# Minibinder edits against a PH domain-containing protein

The target was a PH domain-containing protein from Pseudomonadota.

Target sequence: MSNKFDTFIKSQSHNTSTESSTHLTIEQEKELWINKLAELYSLVNKSLEDYVNSGDVRITRSPVTLHEEQIGSYRVDQLEILIGRQVVRLKPIGTFLIGARGRVDMVGPRGSVRFVIVPPASQKPTIEITISTVGEVTKPKPEPKHVPPEEWVWKISTLPPRIMYVDLNSESFQDALIGVVNGDS

Starting binder sequence: QSPSKLIIIRIYFFPYILVFVIDENNISDEQFNEIMKVLEGLREIFRGDSEKRRQVERAIKFLKDLKKKQ

Here is the predicted structure of the unmutated complex.
């Protein structure tokens, strides 16, 4: 579904001249992604800590293999959350996505929610298009602010076509968790 | 007689940065179609964001006007 356009865009980037204000190696991108996964999983554990301690919730990890054209194949952990007889899984999806640096899907019996890594001030996907003439002298325009990749944060993403980002914290995580179990989110 | 000006279209659509260089007086059908395909895809992606959709539509209009002048 969303991967068709991603594939098209990735093919264009390979075959065109590109200009970037940041340069991370493939290994640095992978390390950043793995660190962000650890941050998300720490939030999940913290959000459910009292219930895990009481025995009402159990959280386990299982390895999965991801395959991405740019990074290759690698292993990361998937989380499973057991609440009574209900199973909820946090499934890492990948890194180079339209408008985000990574995605994890939380899938329950009655729904799913997307977590995405986006700039901290971002409320929705964005684009910037500039058109200029080579060699003409113009007054400097304000340039878009570039957020270092390390500063991007996890947020909850609503569904297309009106994608909006919701701040992720213990409360909003718990609301999302209830939603994927009960189906009323 | 004088050299044509070169037009640069930069599309910042993280993680993608696309740069197209266009001769203002001579855009090929192949180049026009390539850029238009990208812009039309972006218009669809941003159909629910009127500010960004209009930005894409302005770029589409610019390219069409440039092609028409030839």
């Amino acid at each position: 579904m969303s991967n068709k356009f991603d594939t098209f865009i990735k093919s264009q980037s390979h075959n065109t001249s590109t200009e970037s204000s940041t340069h991370l190696t493939i290994e640095q991108e992978k390390e950043l992604w793995i660190n962000k996964l650890a941050e998300l999983y720490s939030l999940v554990n913290k959000s459910l800590e009292d219930y895990v301690n009481s025995g009402d919730v159990r959280i386990t990890r299982s390895p999965v293999t991801l395959h991405e054209e740019q990074i290759g194949s690698y292993r990361v952990d998937q989380l499973e959350i057991l609440i009574g007889r209900q199973v909820v899984r946090l499934k890492p999806i990948g890194t180079f996505l339209i408008g985000a640096r990574g995605r994890v899907d939380m899938v329950g019996p009655r729904g799913s929610v997307r977590f995405v890594i986006v700039p901290p001030a971002s409320q929705k996907p964005t684009i910037e298009i500039t058109i200029s003439t080579v060699g003409e002298v113009t007054k400097p325009k304000p340039e878009p602010k570039h957020v270092p990749p390390e500063e991007w944060v996890w947020k909850i993403s609503t569904l297309p076509p009106r994608i909006m980002y919701v701040d992720l914290n213990s409360e909003s995580f718990q609301d999302a968790l209830i939603g994927v179990v009960n189906g009323d989110s | 007689q004088s050299p044509s000006k070169l037009i640069i279209i930069r599309i910042y659509f993280f993680p993608y940065i696309l740069v197209f260089v266009i001769d203002e007086n001579n855009i090929s059908d192949e180049q026009f179609n390539e850029i238009m395909k990208v812009l039309e895809g972006l218009r669809e992606i941003f159909r629910g964001d009127s500010e960004k959709r209009r930005q894409v539509e302005r770029a589409i209009k610019f390219l069409k006007d440039l092609k028409k002048k030839q």

All structures and changes in binding described here were computed, not measured.

## The first strand and its surroundings

The first candidate put arginine in place of binder Lys5, methionine in place of Ile9 and serine in place of Arg10. Lys5 had formed a salt bridge with target Glu136, Ile9 had rested on target Ile131, and Arg10 had bridged to target Glu19. With these edits, engagement was predicted to be preserved, and the starting sequence remained the working design. Arg5 and Met9 reproduced the old contacts. Ser10 gave up the salt bridge but kept a backbone hydrogen bond to target Thr130, suggesting that the main chain mattered most there.

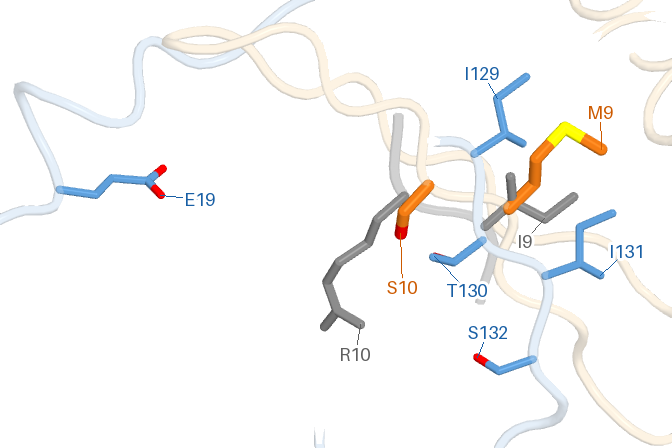
Serine at binder position 10 and methionine at 9 near target Glu19 and Ile129 to Ser132, with old side chains gray, new ones orange and target residues blue. Here and below, any dashes link polar atoms that lie close in one sampled model; the text follows the consensus of the predictions, so the two can differ.

Next came glutamate in place of Tyr16, valine in place of Ile45 and asparagine in place of Ala59. Tyr16 had only grazed target Asp6, Lys10, Phe96 and Ile98, while Ile45 lay against target Phe5 and Ala59 against target Ile129. There was reason to expect weaker binding, and the edits were dropped. Glu16 touched target Ser13, the other two kept their partners, and binder Val56 lost target Ile129. Polar groups beside hydrophobic surfaces may have been costly, although no edit was tested alone.

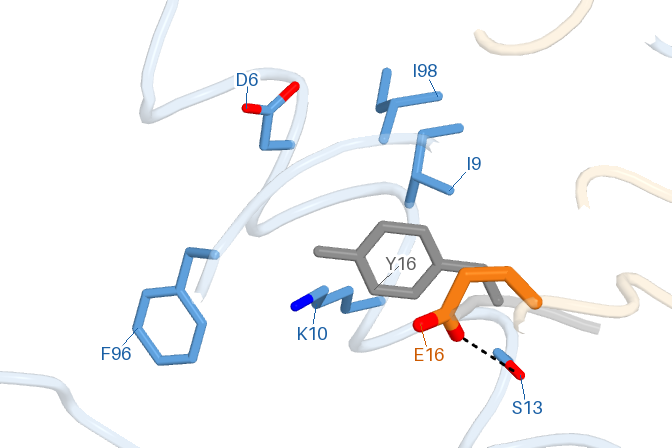
Glutamate in place of binder Tyr16, with target Asp6, Ile9, Lys10, Ser13, Phe96 and Ile98.

## The turn and the hydrophobic surface around it

One candidate carried only proline in place of Phe14, a residue in the turn between the binder's strands that had contacted target Trp152 and shared a backbone hydrogen bond with target Gly99. Its predicted binding surpassed that of the working design, which it replaced. Pro14 kept both contacts and added target Thr126, while binder Ile45 reached target Ile98. Proline restricts the backbone and may have held the turn in a shape suited to the site.

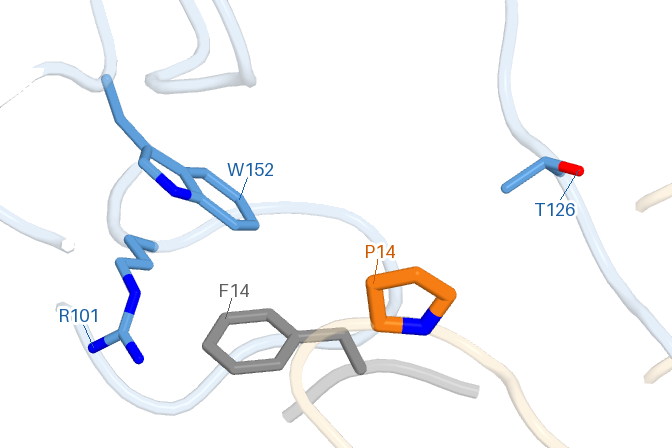
Proline in place of binder Phe14, with target Arg101, Thr126 and Trp152.

Leucine in place of Ile11 was then paired with isoleucine in place of Val19. Ile11 had sat on target Ile127 and Ile129, whereas Val19 had no consistent partner. Against the working design, this candidate tied on predicted affinity and was set aside. Leu11 retained only target Ile129, and Ile19 made a backbone hydrogen bond to target Asn15. These conservative edits were either individually minor or offset each other.

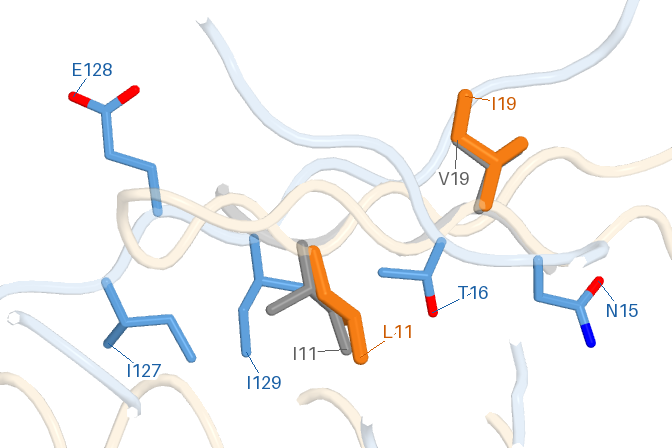
Leucine at binder position 11 and isoleucine at 19, with target Asn15, Thr16 and Ile127 to Ile129.

Glycine in place of Phe46 removed a ring on the binder's first helix that had covered target Pro125, Thr126 and Ile127. Engagement was predicted to be severely impaired, and Phe46 stayed. Gly46 made no lasting contact, binder Ile11 lost target Ile127, and binder Gln55 no longer lay against target Glu128 and Ile129. The ring probably both buried hydrophobic surface and seated its neighbours, and glycine may also have loosened the helix.

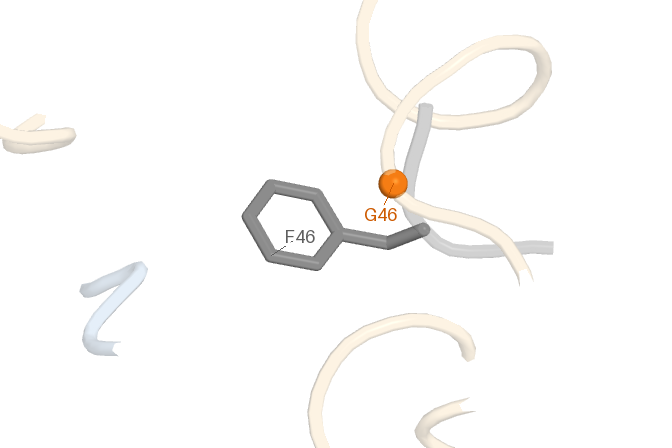
Glycine in place of binder Phe46, with the old binder laid onto the new pose and no target residue close enough to be drawn.

The following candidate had leucine in place of Phe13 and phenylalanine in place of Tyr16. In the working design, Phe13 touched target Ile98, and Tyr16 touched target Ile9, Leu97 and Ile98. The models gave reason to expect stronger binding, and both edits were carried forward. Leu13 spanned target Ile98 and Ile127, while Phe16 added target Lys10, Thr16 and Phe96 to the tyrosine's partners. A smaller side chain at 13 and a ring without a hydroxyl at 16 may have fitted this largely nonpolar surface more closely, though their shares could not be separated.

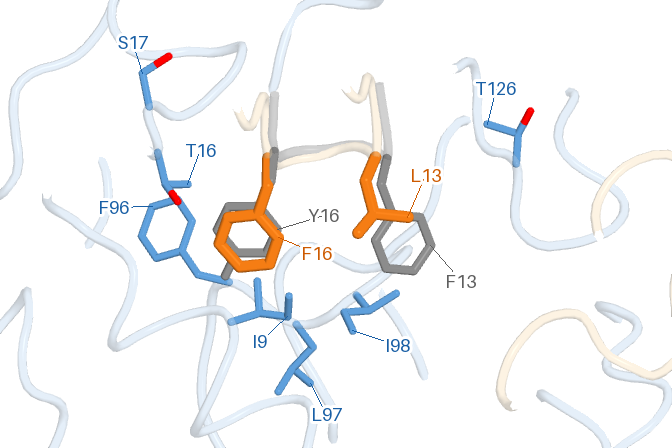
Leucine at binder position 13 and phenylalanine at 16, with target Ile9, Thr16, Phe96, Leu97, Ile98 and Thr126.

## The faces of the hairpin

Threonine in place of Ile9 was combined with phenylalanine in place of Tyr12. Ile9 had rested on target Ile131, and Tyr12 had hydrogen-bonded to target Glu19 while lying against target Glu128 and Pro144. Predicted binding trailed far behind that of the working design, and neither edit was kept. Thr9 barely reached target Ile131, and Phe12 retained its other partners but lost target Glu19. Either the smaller, more polar residue at 9 or the missing hydroxyl at 12 could have been responsible.

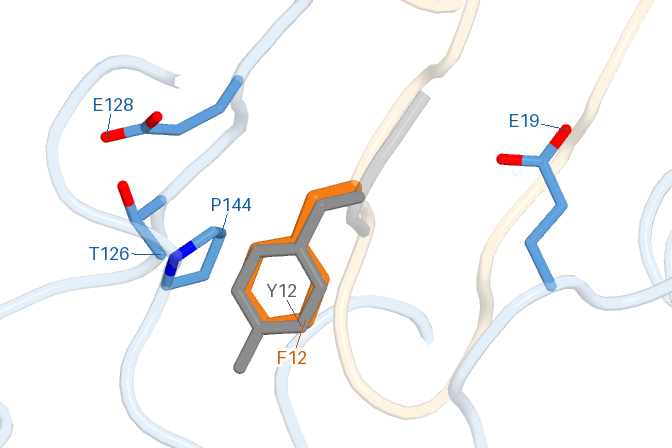
Phenylalanine in place of binder Tyr12, with target Glu19, Thr126, Glu128 and Pro144.

Lysine in place of Pro15 altered a turn residue that had nestled against target Phe96 and Arg101. This candidate lost to the working design on predicted affinity and was discarded. Lys15 hydrogen-bonded to the backbone of target Thr95 but brought its positive charge close to target Arg101, and binder Pro14 lost its backbone bond to target Gly99. Charge repulsion and a more flexible turn were both plausible causes.

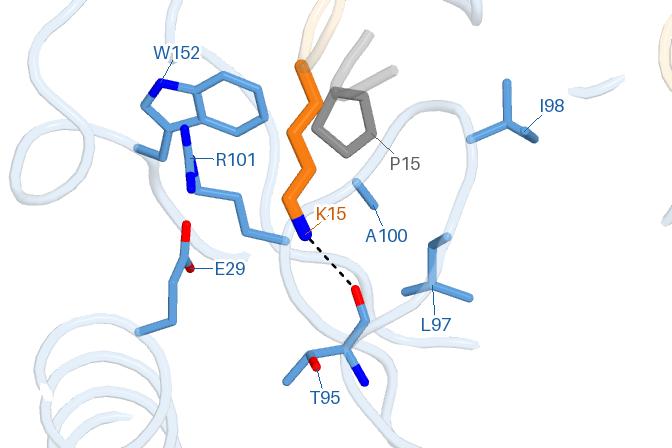
Lysine in place of binder Pro15, with target Thr95, Leu97, Ile98, Ala100, Arg101 and Trp152.

Another candidate introduced arginine in place of Tyr12, glycine in place of Pro14 and isoleucine in place of Val19. Tyr12 had engaged target Glu19, Glu128 and Pro144, Pro14 had met target Gly99 and Thr126, and Val19 had shared a backbone bond with target Asn15. Engagement was expected to be greatly impaired, so the working design stood. The binder shifted on the target: Arg12 missed Glu19, Gly14 bonded to Thr126 instead of Gly99, and the salt bridge from binder Lys5 disappeared. Losing the tyrosine ring, the turn's rigidity or both may have unseated the hairpin.

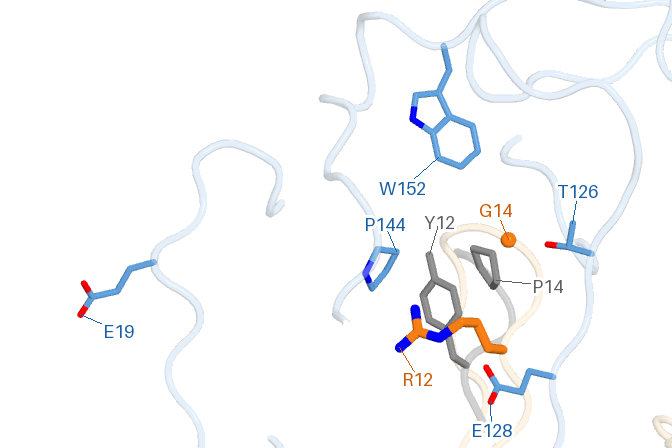
Arginine at binder position 12 and glycine at 14, with target Glu19, Thr126, Glu128, Pro144 and Trp152.

Isoleucine in place of Val19, whose backbone had bonded to target Asn15, was also examined alone. The prediction was for binding neither stronger nor weaker, and valine was retained. Ile19 held no steady contact, so this position seemed to contribute little. That pointed to the edits at 12 and 14 as the likelier source of the preceding candidate's loss.

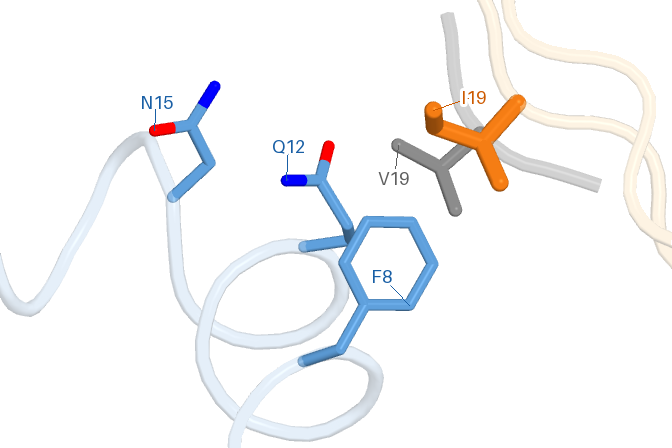
Isoleucine in place of binder Val19, with target Phe8, Gln12 and Asn15.

## The helices and the strand backbones

Arginine in place of Lys5, glutamate in place of Arg10 and phenylalanine in place of Ile45 were introduced together. Lys5 had contacted target Thr133 and Glu136, Arg10 now held only its backbone bond to target Thr130, and Ile45 touched target Phe5. Modelled binding exceeded that of the working design, and all three edits were adopted. Arg5 kept the salt bridge and also lay against target Glu136, Glu10 kept the backbone bond, and Phe45 settled among target Ile98, Pro125 and Ile163. Filling that hydrophobic patch was an attractive explanation, but the phenylalanine was never tested alone.

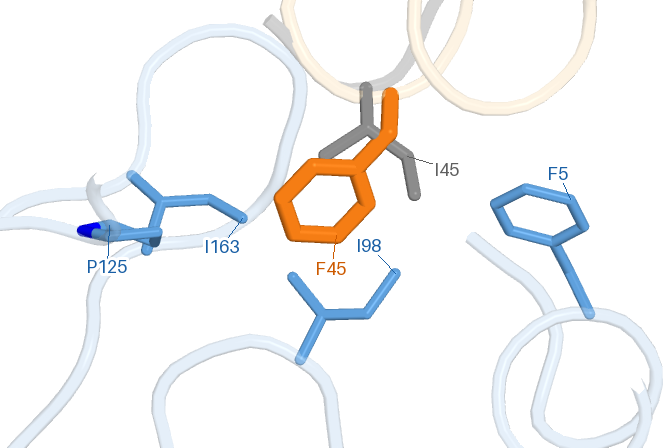
Phenylalanine in place of binder Ile45, with target Phe5, Ile98, Pro125 and Ile163.

The next edits were glutamate in place of Ile7, threonine in place of Ile17 and phenylalanine in place of Gln55. Ile7 had skimmed target Ile131 to Thr133, Ile17 had run along target Ser13 to Asn15, and Gln55 had hydrogen-bonded to the backbone of target Ile127 and Ile129. The candidate lost heavily on predicted affinity and was rejected. It could not be placed reliably on the target, so no new contacts could be read. Phenylalanine cannot make glutamine's side-chain hydrogen bonds, which offered one possible cause.

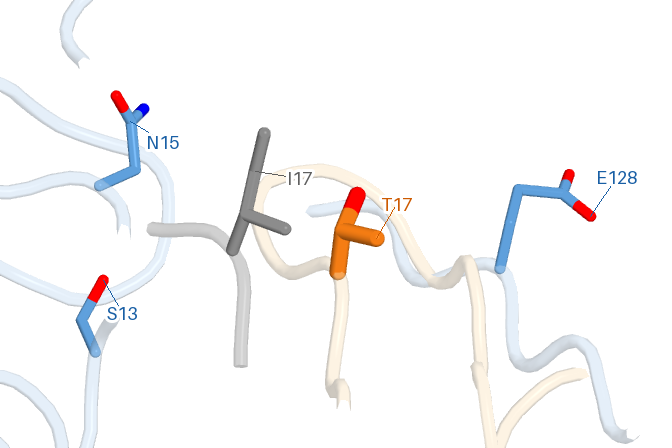
Threonine in place of binder Ile17, with the variant laid onto the earlier design's pose beside target Ser13, Asn15 and Glu128.

Lysine in place of Ile8 changed a residue that had paired with the backbone of target Ser132 and leaned on target Val134. Engagement was predicted to be maintained, and the edit was not taken up. Lys8 kept the backbone bond but let go of target Val134, while binder Ile7 gained target Thr133. Strand pairing apparently mattered more here than the side chain.

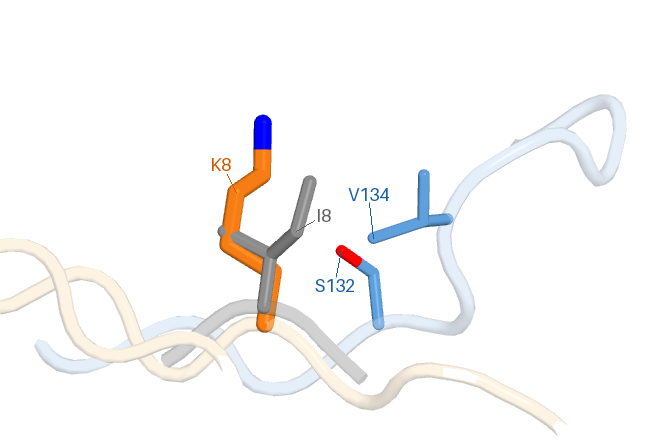
Lysine in place of binder Ile8, with target Ser132 and Val134.

Threonine in place of Ile17 returned, now with glutamate in place of Gln31. Ile17 had made backbone bonds to target Ser13 and His14, while Gln31 had no regular partner. There was reason to expect similar binding, and the working design was unchanged. Thr17 only brushed target Ser13 and Thr18, and Glu31 gained no contact. These bonds thus seemed dispensable, and the earlier loss with Thr17 more probably involved Glu7 or Phe55.

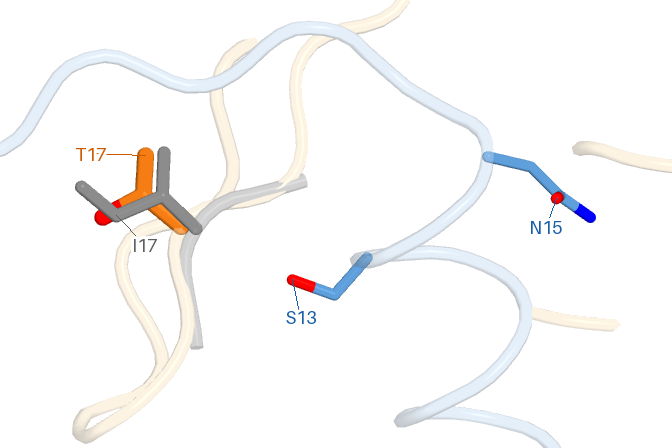
Threonine in place of binder Ile17, with target Ser13 and Asn15.

## The aromatic contacts and the second helix

Tyrosine in place of Leu13 accompanied tryptophan in place of Phe45. Leu13 had bridged target Ile98 and Ile127, and Phe45 had occupied the patch formed by target Ile98, Pro125 and Ile163. Computed binding fell well short of that of the working design, and both edits were abandoned. Tyr13 kept the leucine's partners, but Trp45 retained only target Ile98. Two enlarged side chains sharing that isoleucine may have crowded each other.

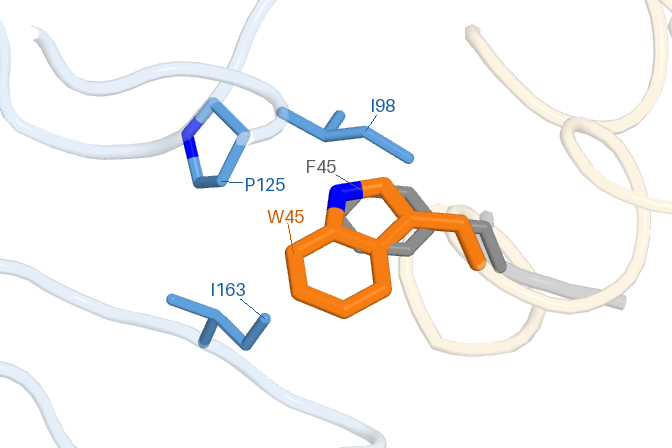
Tryptophan in place of binder Phe45, with target Ile98, Pro125 and Ile163.

A further candidate had threonine in place of Pro14, tryptophan in place of Phe46 and phenylalanine in place of Lys52. All three original residues had touched target Thr126, and the latter two also target Ile127. Against the working design, it lost by a wide margin on predicted affinity and went no further. No dependable bound arrangement emerged, leaving no contacts to explain the result. Added bulk around one short target segment and a looser turn were both possibilities.

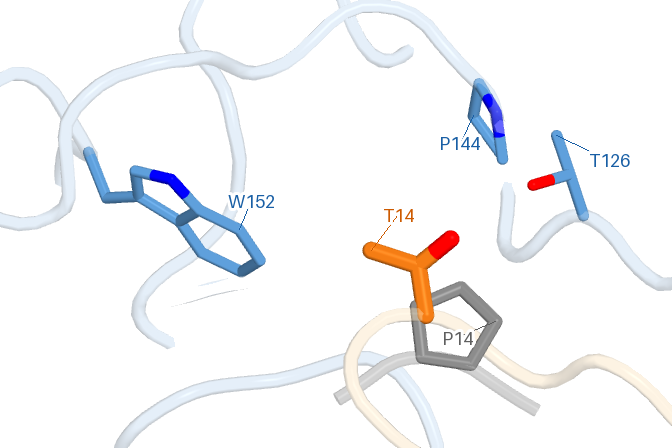
Threonine in place of binder Pro14, with target Thr126, Pro144 and Trp152.

Valine in place of Ile11 was tested with tyrosine in place of Phe16 and glutamate in place of Lys52. Ile11 had covered target Ile127 and Ile129, Phe16 had lain between target Ile9 and the loop from Phe96 to Ile98, and Lys52 had rested on target Thr126 and Ile127. Engagement was predicted to be sharply impaired, and the edits were not retained. Val11 kept its partners, Tyr16 lost target Leu97 but bonded to the backbone of target Phe96, and Glu52 formed a salt bridge with target Lys124. Binder Pro14 and Pro15 each lost a contact. The new polar bonds may not have repaid a poorer fit at the turn, but the contacts did not clearly explain so large a drop.

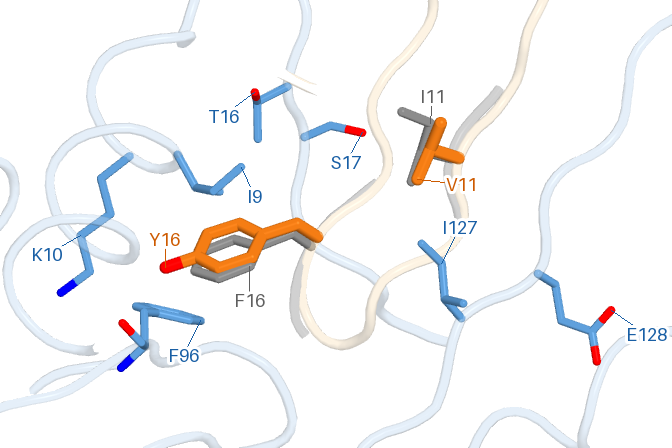
Tyrosine at binder position 16 and valine at 11, with target Ile9, Lys10, Thr16, Phe96, Ile127 and Glu128.

Glutamine in place of Lys52 removed the charge from a side chain lying on target Thr126 and Ile127. Binding was expected to be neither stronger nor weaker, and lysine stayed. Gln52 kept both partners and hydrogen-bonded to the backbone of target Ile127, while binder Gln55 and Pro14 gave up some packing. The positive charge appeared unnecessary.

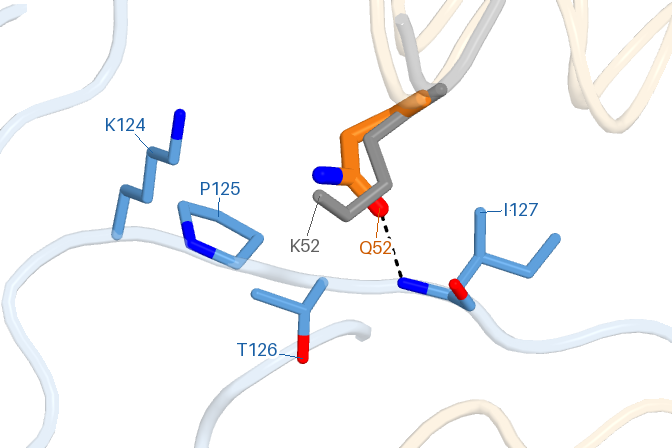
Glutamine in place of binder Lys52, with target Lys124 to Ile127.

## What the target wants from a binder

The best design carried Arg5, Glu10, Leu13, Pro14, Phe16 and Phe45. It was predicted to bind far better than the starting sequence, with a confidently modelled interface.

Final binder sequence: QSPSRLIIIEIYLPPFILVFVIDENNISDEQFNEIMKVLEGLREFFRGDSEKRRQVERAIKFLKDLKKKQ

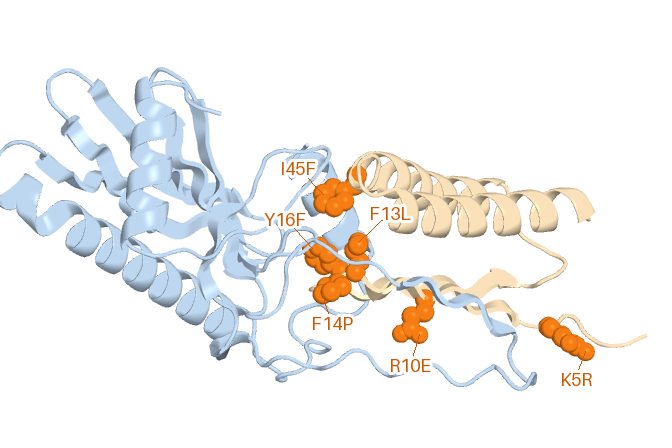
The whole final complex, with the target pale blue, the binder pale orange and side chains that differ from the start as orange spheres.

The predictions favored a binder strand paired through its backbone with target residues 128 to 134, with hydrophobic side chains at binder positions 9 and 11 covering target Ile127, Ile129 and Ile131. They favored prolines at binder positions 14 and 15 in the turn, and Phe46 over target Pro125 to Ile127, each supported by a single-edit comparison. Combined edits supported binder Leu13, Phe16 and Phe45 around target Ile98, along with keeping Tyr12 and the hydrogen-bonding Gln55. Binder positions 8, 10, 17 and 19 tolerated change, as did 5 with arginine and 52 with glutamine.

The predictions disfavored stripping the side chain from binder position 46 and placing lysine at 15, beside target Arg101. With less certainty about individual edits, they also argued against glycine or threonine at 14, polar groups at 9 or 16, and tryptophan at 45 or 46. Overall, they favored a rigid turn and nonpolar side chains sized to fit the target's hydrophobic surface.